# Side chain by side chain: a nanobody against an anti-sigma factor antagonist

The target is an anti-sigma factor antagonist from Pseudonocardia.

Target sequence: MSTPPDLLRIESSIEGRSPCITLHGELDHRTAPVLEEHVRRALDTAHPHLVFDVRLLVFCDSAGLSVLIGAYRRATRHGGTVVLRGLHPSLQRVLRLTGVEALFTIHPTRESDEVLDALGGHGEPA

Starting nanobody, numbered sequentially along the chain: QVQLQESGGGLVQAGGSLRLSCAASGSNFSDLYMGWYRQAPGKQREFVAISYKDFKFYAGSVKGRFTISRDNAKNTVYLQMNSLEPEDTAVYYCNVFKGIDFYWGQGTQVTVSA

Computed backbone of the complex, before any changes:
């Protein structure tokens, strides 16, 4: 069964030395295998600190969570970390209810809205 | 629909041990998240441990004392609780995360006396 690319668009890039994977659309059982391949390639580079940009990720289920946990396990095996940037409420709910939120460094979606509005004096590290 | 049944709770003195079991009915859960949560009187339900394939993760307060395990042939997850403290007193709930749904058991009471 092929995975339609339009359900999940995946862009891989480098930010400084960290691989960054940008997700647009739905992460589920149909699209998770494609993301797994991108994660594997991103973490083959010896820099074990991975960023997921999830600002445009609008759906994530248990299959999607499995890929994120797999990324955490691979990254931390080499002393690295996983950052989730632009966390949407749907993914935040999954992370919170499964108890695995602490695995990731998380910047929630509401933070980005508040930061943009308050950049003159209210921004603070979370 | 997934149905979960916890067992193994009870009264134990501090320093003692209990083993909780949670049997899931319906289908094979070997590729699903199964976990344990607890709710103490007057507190919110909190994460204890989760298992997914060979991945295991624990709340800081129980790490080193509690061990989660599973028997996929029986669709059962276990929580071995050692070195119990009065602060571990709570109703313990089994949980399965499948798709976008969270399924909960009825809970089993664990009471740790000083």

All structures and binding changes here were computed by a model that judges predicted interfaces, and none was measured.

## CDR1 and the target helix around S66

The first candidate, Y33M in CDR1, was computed to be favorable. The tyrosine had rested against target S62, L65 and I69 and hydrogen-bonded to S66. Methionine gave up those hydrogen bonds but lay against all four residues, which suggests that nonpolar coverage of this helix mattered more than a hydroxyl. The candidate became the parent, the design on which further swaps were made.

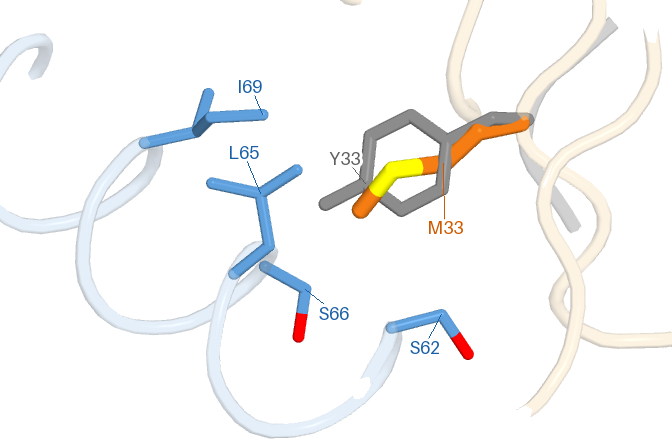
Y33M beside target S62, L65, S66 and I69, with the old side chain in gray, the new one in orange and target residues in blue. Each close-up shows one of several predicted models, with close polar atoms joined by dashes; only those that persist from model to model count as bonds in the text.

M33L/G99Q was computed to be strongly unfavorable. The model could not place this candidate on the target with confidence. In the parent, M33 covered the helix while G99, in CDR3, hydrogen-bonded through its backbone to target S62. Either swap could have disturbed that arrangement.

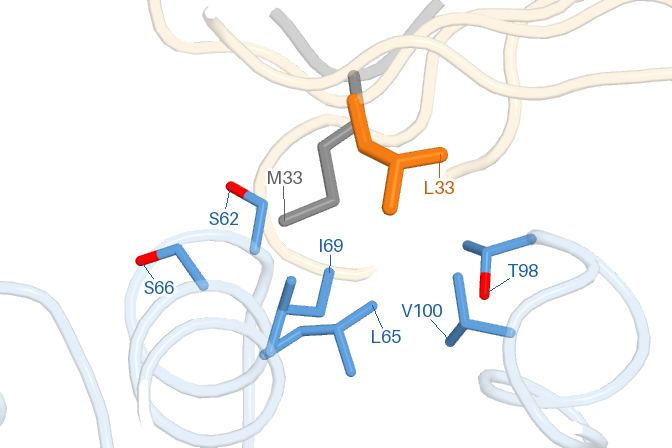
M33L laid onto the parent's pose, near target S62, L65, S66 and I69.

For M33F/K98Y, the computed change was favorable. Phenylalanine met the same four target residues as methionine, while CDR3 position 98 only grazed target S62 with either side chain. Framework residue F47 picked up a contact with target T98, and a few others disappeared, including a hydrogen bond from binder Y52 to target S66. A flat, nonpolar ring may suit the helix, although neither swap was tested alone. Both were carried forward.

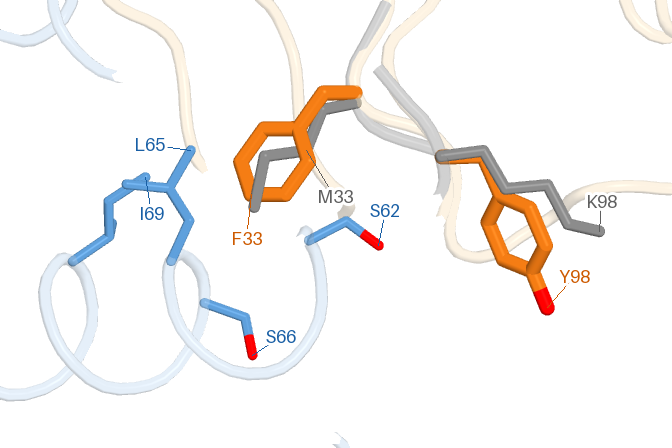
M33F/K98Y, with target S62, L65, S66 and I69.

## CDR3 beside target F59 and S62

G99M was computed to be unfavorable. Methionine preserved both of the glycine's backbone hydrogen bonds to target S62, so the contacts did not explain the loss. The loop may prefer a shape that glycine adopts more easily than other residues.

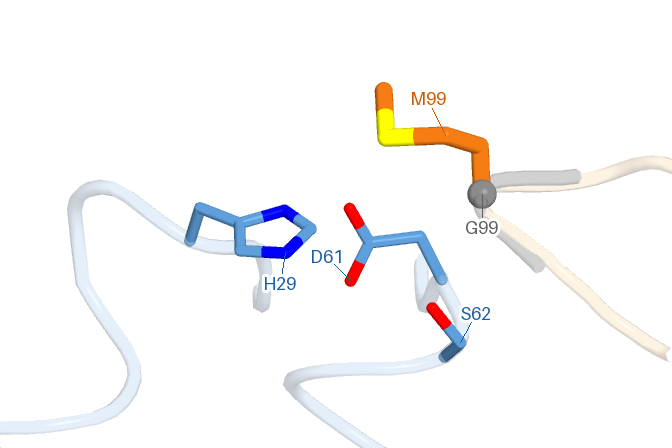
G99M near target H29, D61 and S62.

One residue along, I100D also came out as unfavorable in the computation. Both side chains lay against target F59. Aspartate offers that ring less nonpolar surface and puts a negative charge near target D61, either of which might carry a cost in this setting. The parent kept its isoleucine.

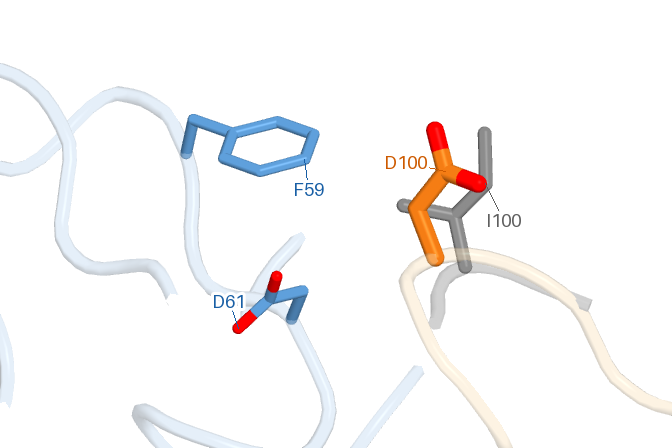
I100D beside target F59 and D61.

## CDR2 and the surface around target I69

Y52F/F57Y/Y98D was computed to be highly unfavorable, and no reliable pose emerged. In the parent, CDR2 residues Y52 and F57 had touched target S66 and the A102/L103 pair, respectively, while Y98 sat at the margin. The swaps removed one hydroxyl, added another beside nonpolar residues and introduced a charge. Their effects could not be separated.

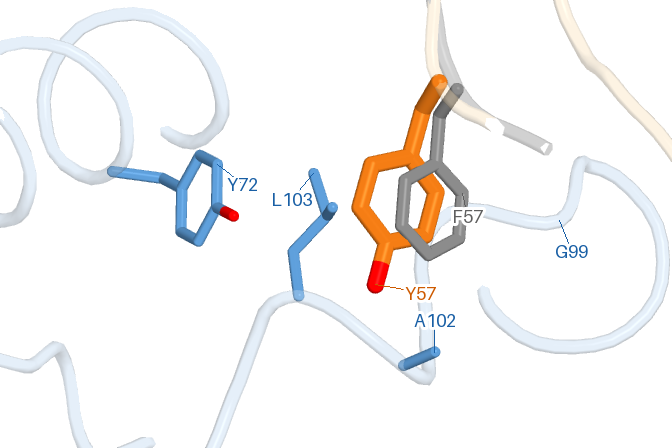
F57Y, with target Y72, G99, A102 and L103.

K56T was computed to be essentially neutral. Neither lysine nor threonine at this CDR2 position made lasting contact with the target, which fits the lack of an effect. The parent stayed as it was.

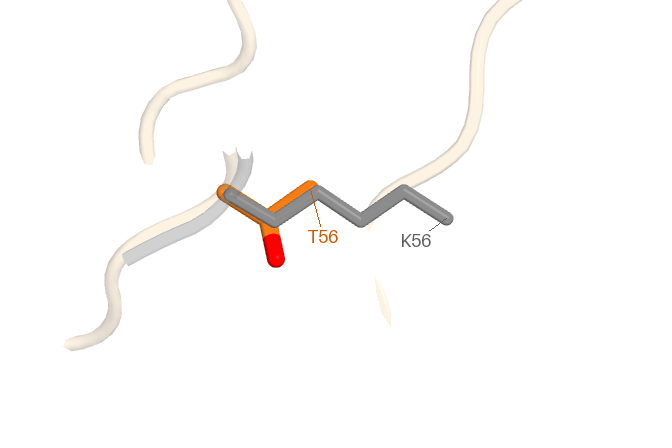
K56T, with no target residue close enough to be drawn.

The computed effect of F55L was strongly unfavorable. The CDR2 phenylalanine had spanned target I69, R73 and L103, whereas leucine reached only the first two. Elsewhere, some contacts came and went, with binder Y52 regaining its hydrogen bond and binder F97 losing touch with target D61. Being nonpolar was apparently not enough at position 55, where the ring's reach may have been needed to bridge two helical stretches.

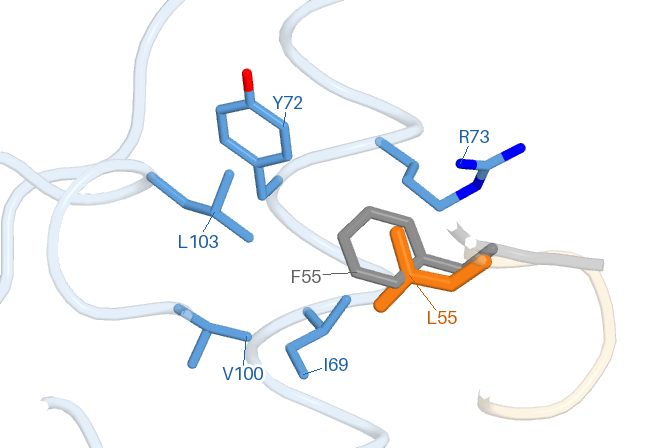
F55L among target I69, Y72, R73, V100 and L103.

## The patch around target L65

F97K, in CDR3, was computed to be very unfavorable. The phenylalanine had nestled among target D61, S62, L65, V94 and T98, and with lysine the predicted docking became uncertain. Although D61 might seem a natural partner for a positive charge, much of this patch is nonpolar. Lysine probably filled it poorly and would have been costly to shield from water.

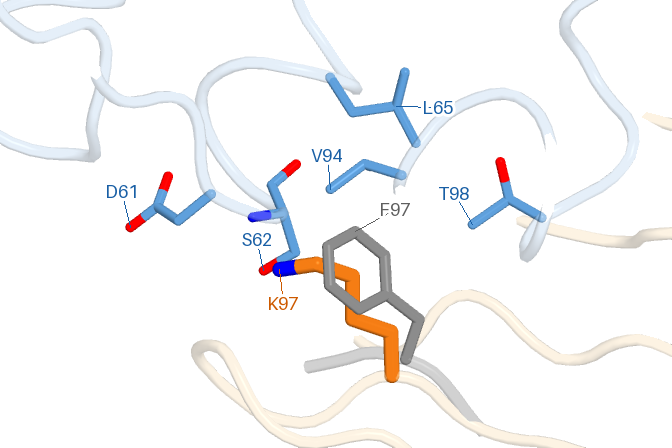
F97K laid onto the parent's pose, among target D61, S62, L65, V94 and T98.

With F33N/Y52F, the computation gave a strongly unfavorable result and no trustworthy pose. Both original rings had leaned on target S66, and F33 also covered S62, L65 and I69. Small, polar asparagine would plausibly leave that nonpolar surface poorly covered. However, Y52F had now appeared in two candidates that lost their pose, so it could also have contributed.

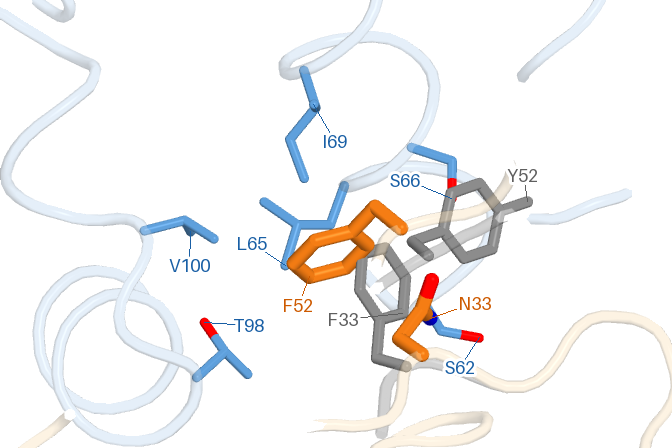
F33N/Y52F, with target S62, L65, S66, I69, T98 and V100.

## Around target R73 and the neighboring loops

F55A was computed to be unfavorable by a wide margin. Alanine kept contact with target R73 but lost both I69 and L103. Binder F57 now touched I69, and Y52 hydrogen-bonded to target S66, yet these gains evidently did not make up for the missing ring.

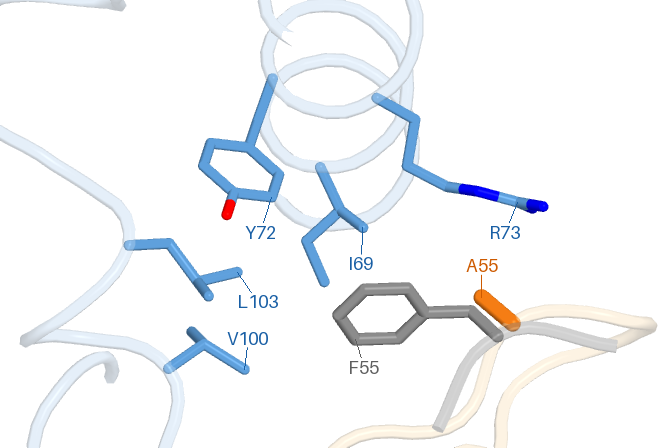
F55A facing target I69, Y72, R73, V100 and L103.

F55R/N95D/F102S produced a large unfavorable change in the computation, leaving the binder's position unresolved. Arginine replaced the ring beside the positively charged target R73. In CDR3, serine replaced a ring that had covered target V94, L97 and T98, and aspartate added a charge where N95 had just brushed target L97. Charge repulsion and lost nonpolar packing are both plausible causes, but no single swap could be blamed.

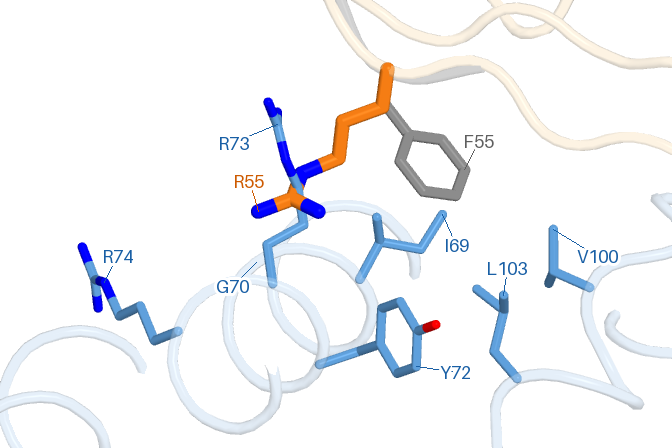
F55R laid onto the parent's pose, near target I69, Y72, R73, R74 and L103.

I50T/F55Y/G99R was likewise computed to be strongly unfavorable. In CDR2, threonine kept the isoleucine's contact with target T98 and added a hydrogen bond to its backbone. Tyrosine hydrogen-bonded to target R73 but no longer touched I69 or L103. Arginine at 99 lost the backbone hydrogen bonds to target S62 and only skimmed the surface. Taken together, the new polar contacts seem to have been a poor trade for those given up.

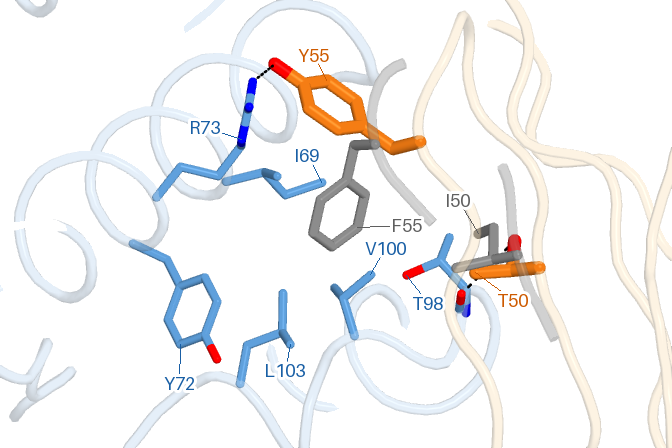
F55Y and I50T, with target I69, Y72, R73, T98, V100 and L103.

On its own, G99E was computed to be unfavorable. Like methionine, glutamate retained the backbone hydrogen bonds to target S62. The nearby acidic target D61 may not have helped, but losses with both a neutral and a charged side chain point more simply to a preference for glycine's small size or flexibility.

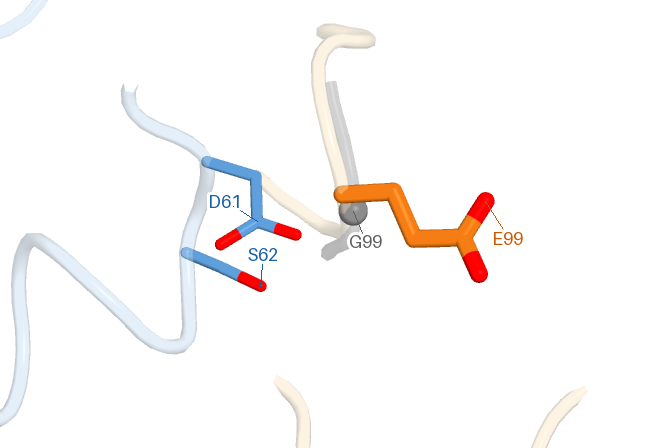
G99E next to target D61 and S62.

The model computed F55D to be highly unfavorable. Aspartate formed a salt bridge with target R73, but its binder neighbor D54 lost the one it had made to that same arginine. The salt bridge had merely changed hands, while the packing against target I69 and L103 was gone. Every replacement at 55 that yielded a clear pose had lost L103, suggesting that this contact was part of the phenylalanine's value.

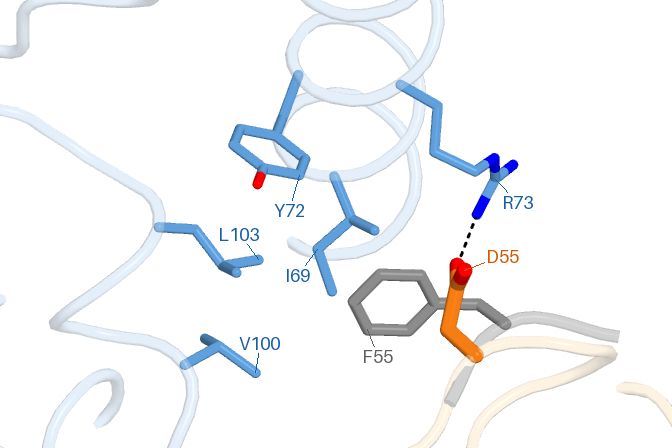
F55D near target I69, Y72, R73, V100 and L103.

## The CDR2 flank and CDR3

K56T/Y58E/I100D was computed to be favorable. CDR2 positions 56 and 58 made no persistent target contact before or after, and position 100 stayed against target F59, so the contacts offered no explanation. On this same parent, K56T alone had been neutral and I100D alone unfavorable. That points to Y58E or to an interplay among the swaps, perhaps through overall charge or loop shape, but Y58E was never tried alone. All three swaps entered the new parent.

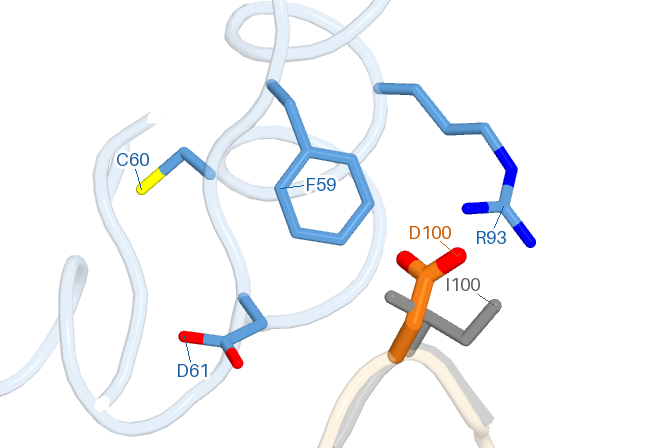
I100D, with target F59, C60, D61 and R93.

F97L/Y98K/D100T came out as unfavorable in the computation. Leucine kept target S62 and T98 but lost the phenylalanine's contacts with D61, L65 and V94. Position 98 remained peripheral, and threonine at 100 touched target D61 as well as F59. The thinner packing at 97 is a likely cause and would agree with the F97K result, though the other swaps may have played a part. The parent was retained.

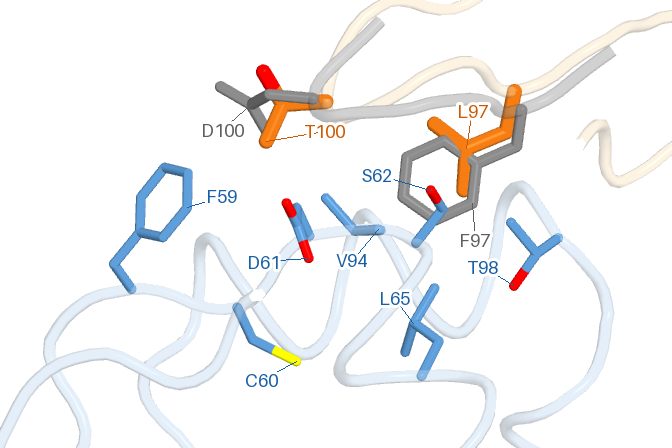
F97L and D100T, with target F59, D61, S62, L65, V94 and T98.

## What this target wants from a binder

The best design overall carried Y33F/K56T/Y58E/K98Y/I100D. Its interface was predicted with confidence, and its computed binding was far more favorable than that of the starting nanobody.

Final sequence: QVQLQESGGGLVQAGGSLRLSCAASGSNFSDLFMGWYRQAPGKQREFVAISYKDFTFEAGSVKGRFTISRDNAKNTVYLQMNSLEPEDTAVYYCNVFYGDDFYWGQGTQVTVSA

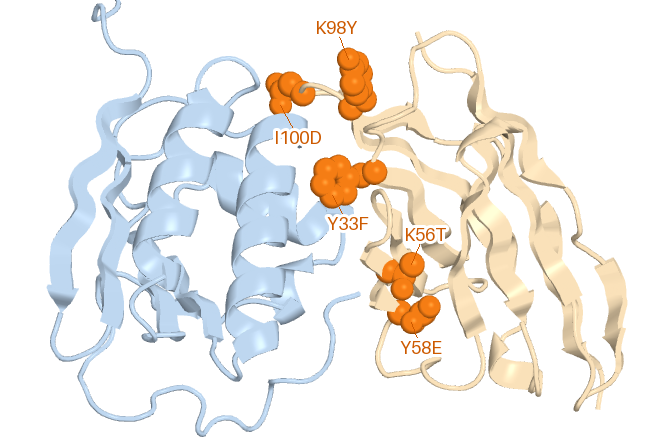
The whole final complex, with the target in pale blue, the binder in pale orange and the side chains that differ from the start as orange spheres.

The predictions favor broad, nonpolar rings against this target's helices. The clearest cases are binder F55, which in the final design spanned target I69, Y72, R73 and L103, and binder F97, which covered the patch around target L65, V94 and T98. At position 33 they favor a sizable nonpolar side chain over target L65 and I69: methionine beat tyrosine, and phenylalanine was part of a further gain.

The modelled polar anchors were the backbone of binder G99 at target S62, binder D54 paired with target R73, and framework Y37 bonded to the backbone of target L97. Binder F47, I50 and F102 packed around target T98, with Y52 against target S66 and F57 against target A102 and L103. Apart from G99, none of these was changed alone, so their exact requirements remain open. Positions 56, 58, 98 and 100 accepted swaps in combination, although aspartate at 100 was unfavorable by itself.

The predictions argue against shrinking the ring at 55, placing a charge at 55 or 97, or giving position 99 a long side chain. They also discourage trading nonpolar packing for an extra hydrogen bond or salt bridge.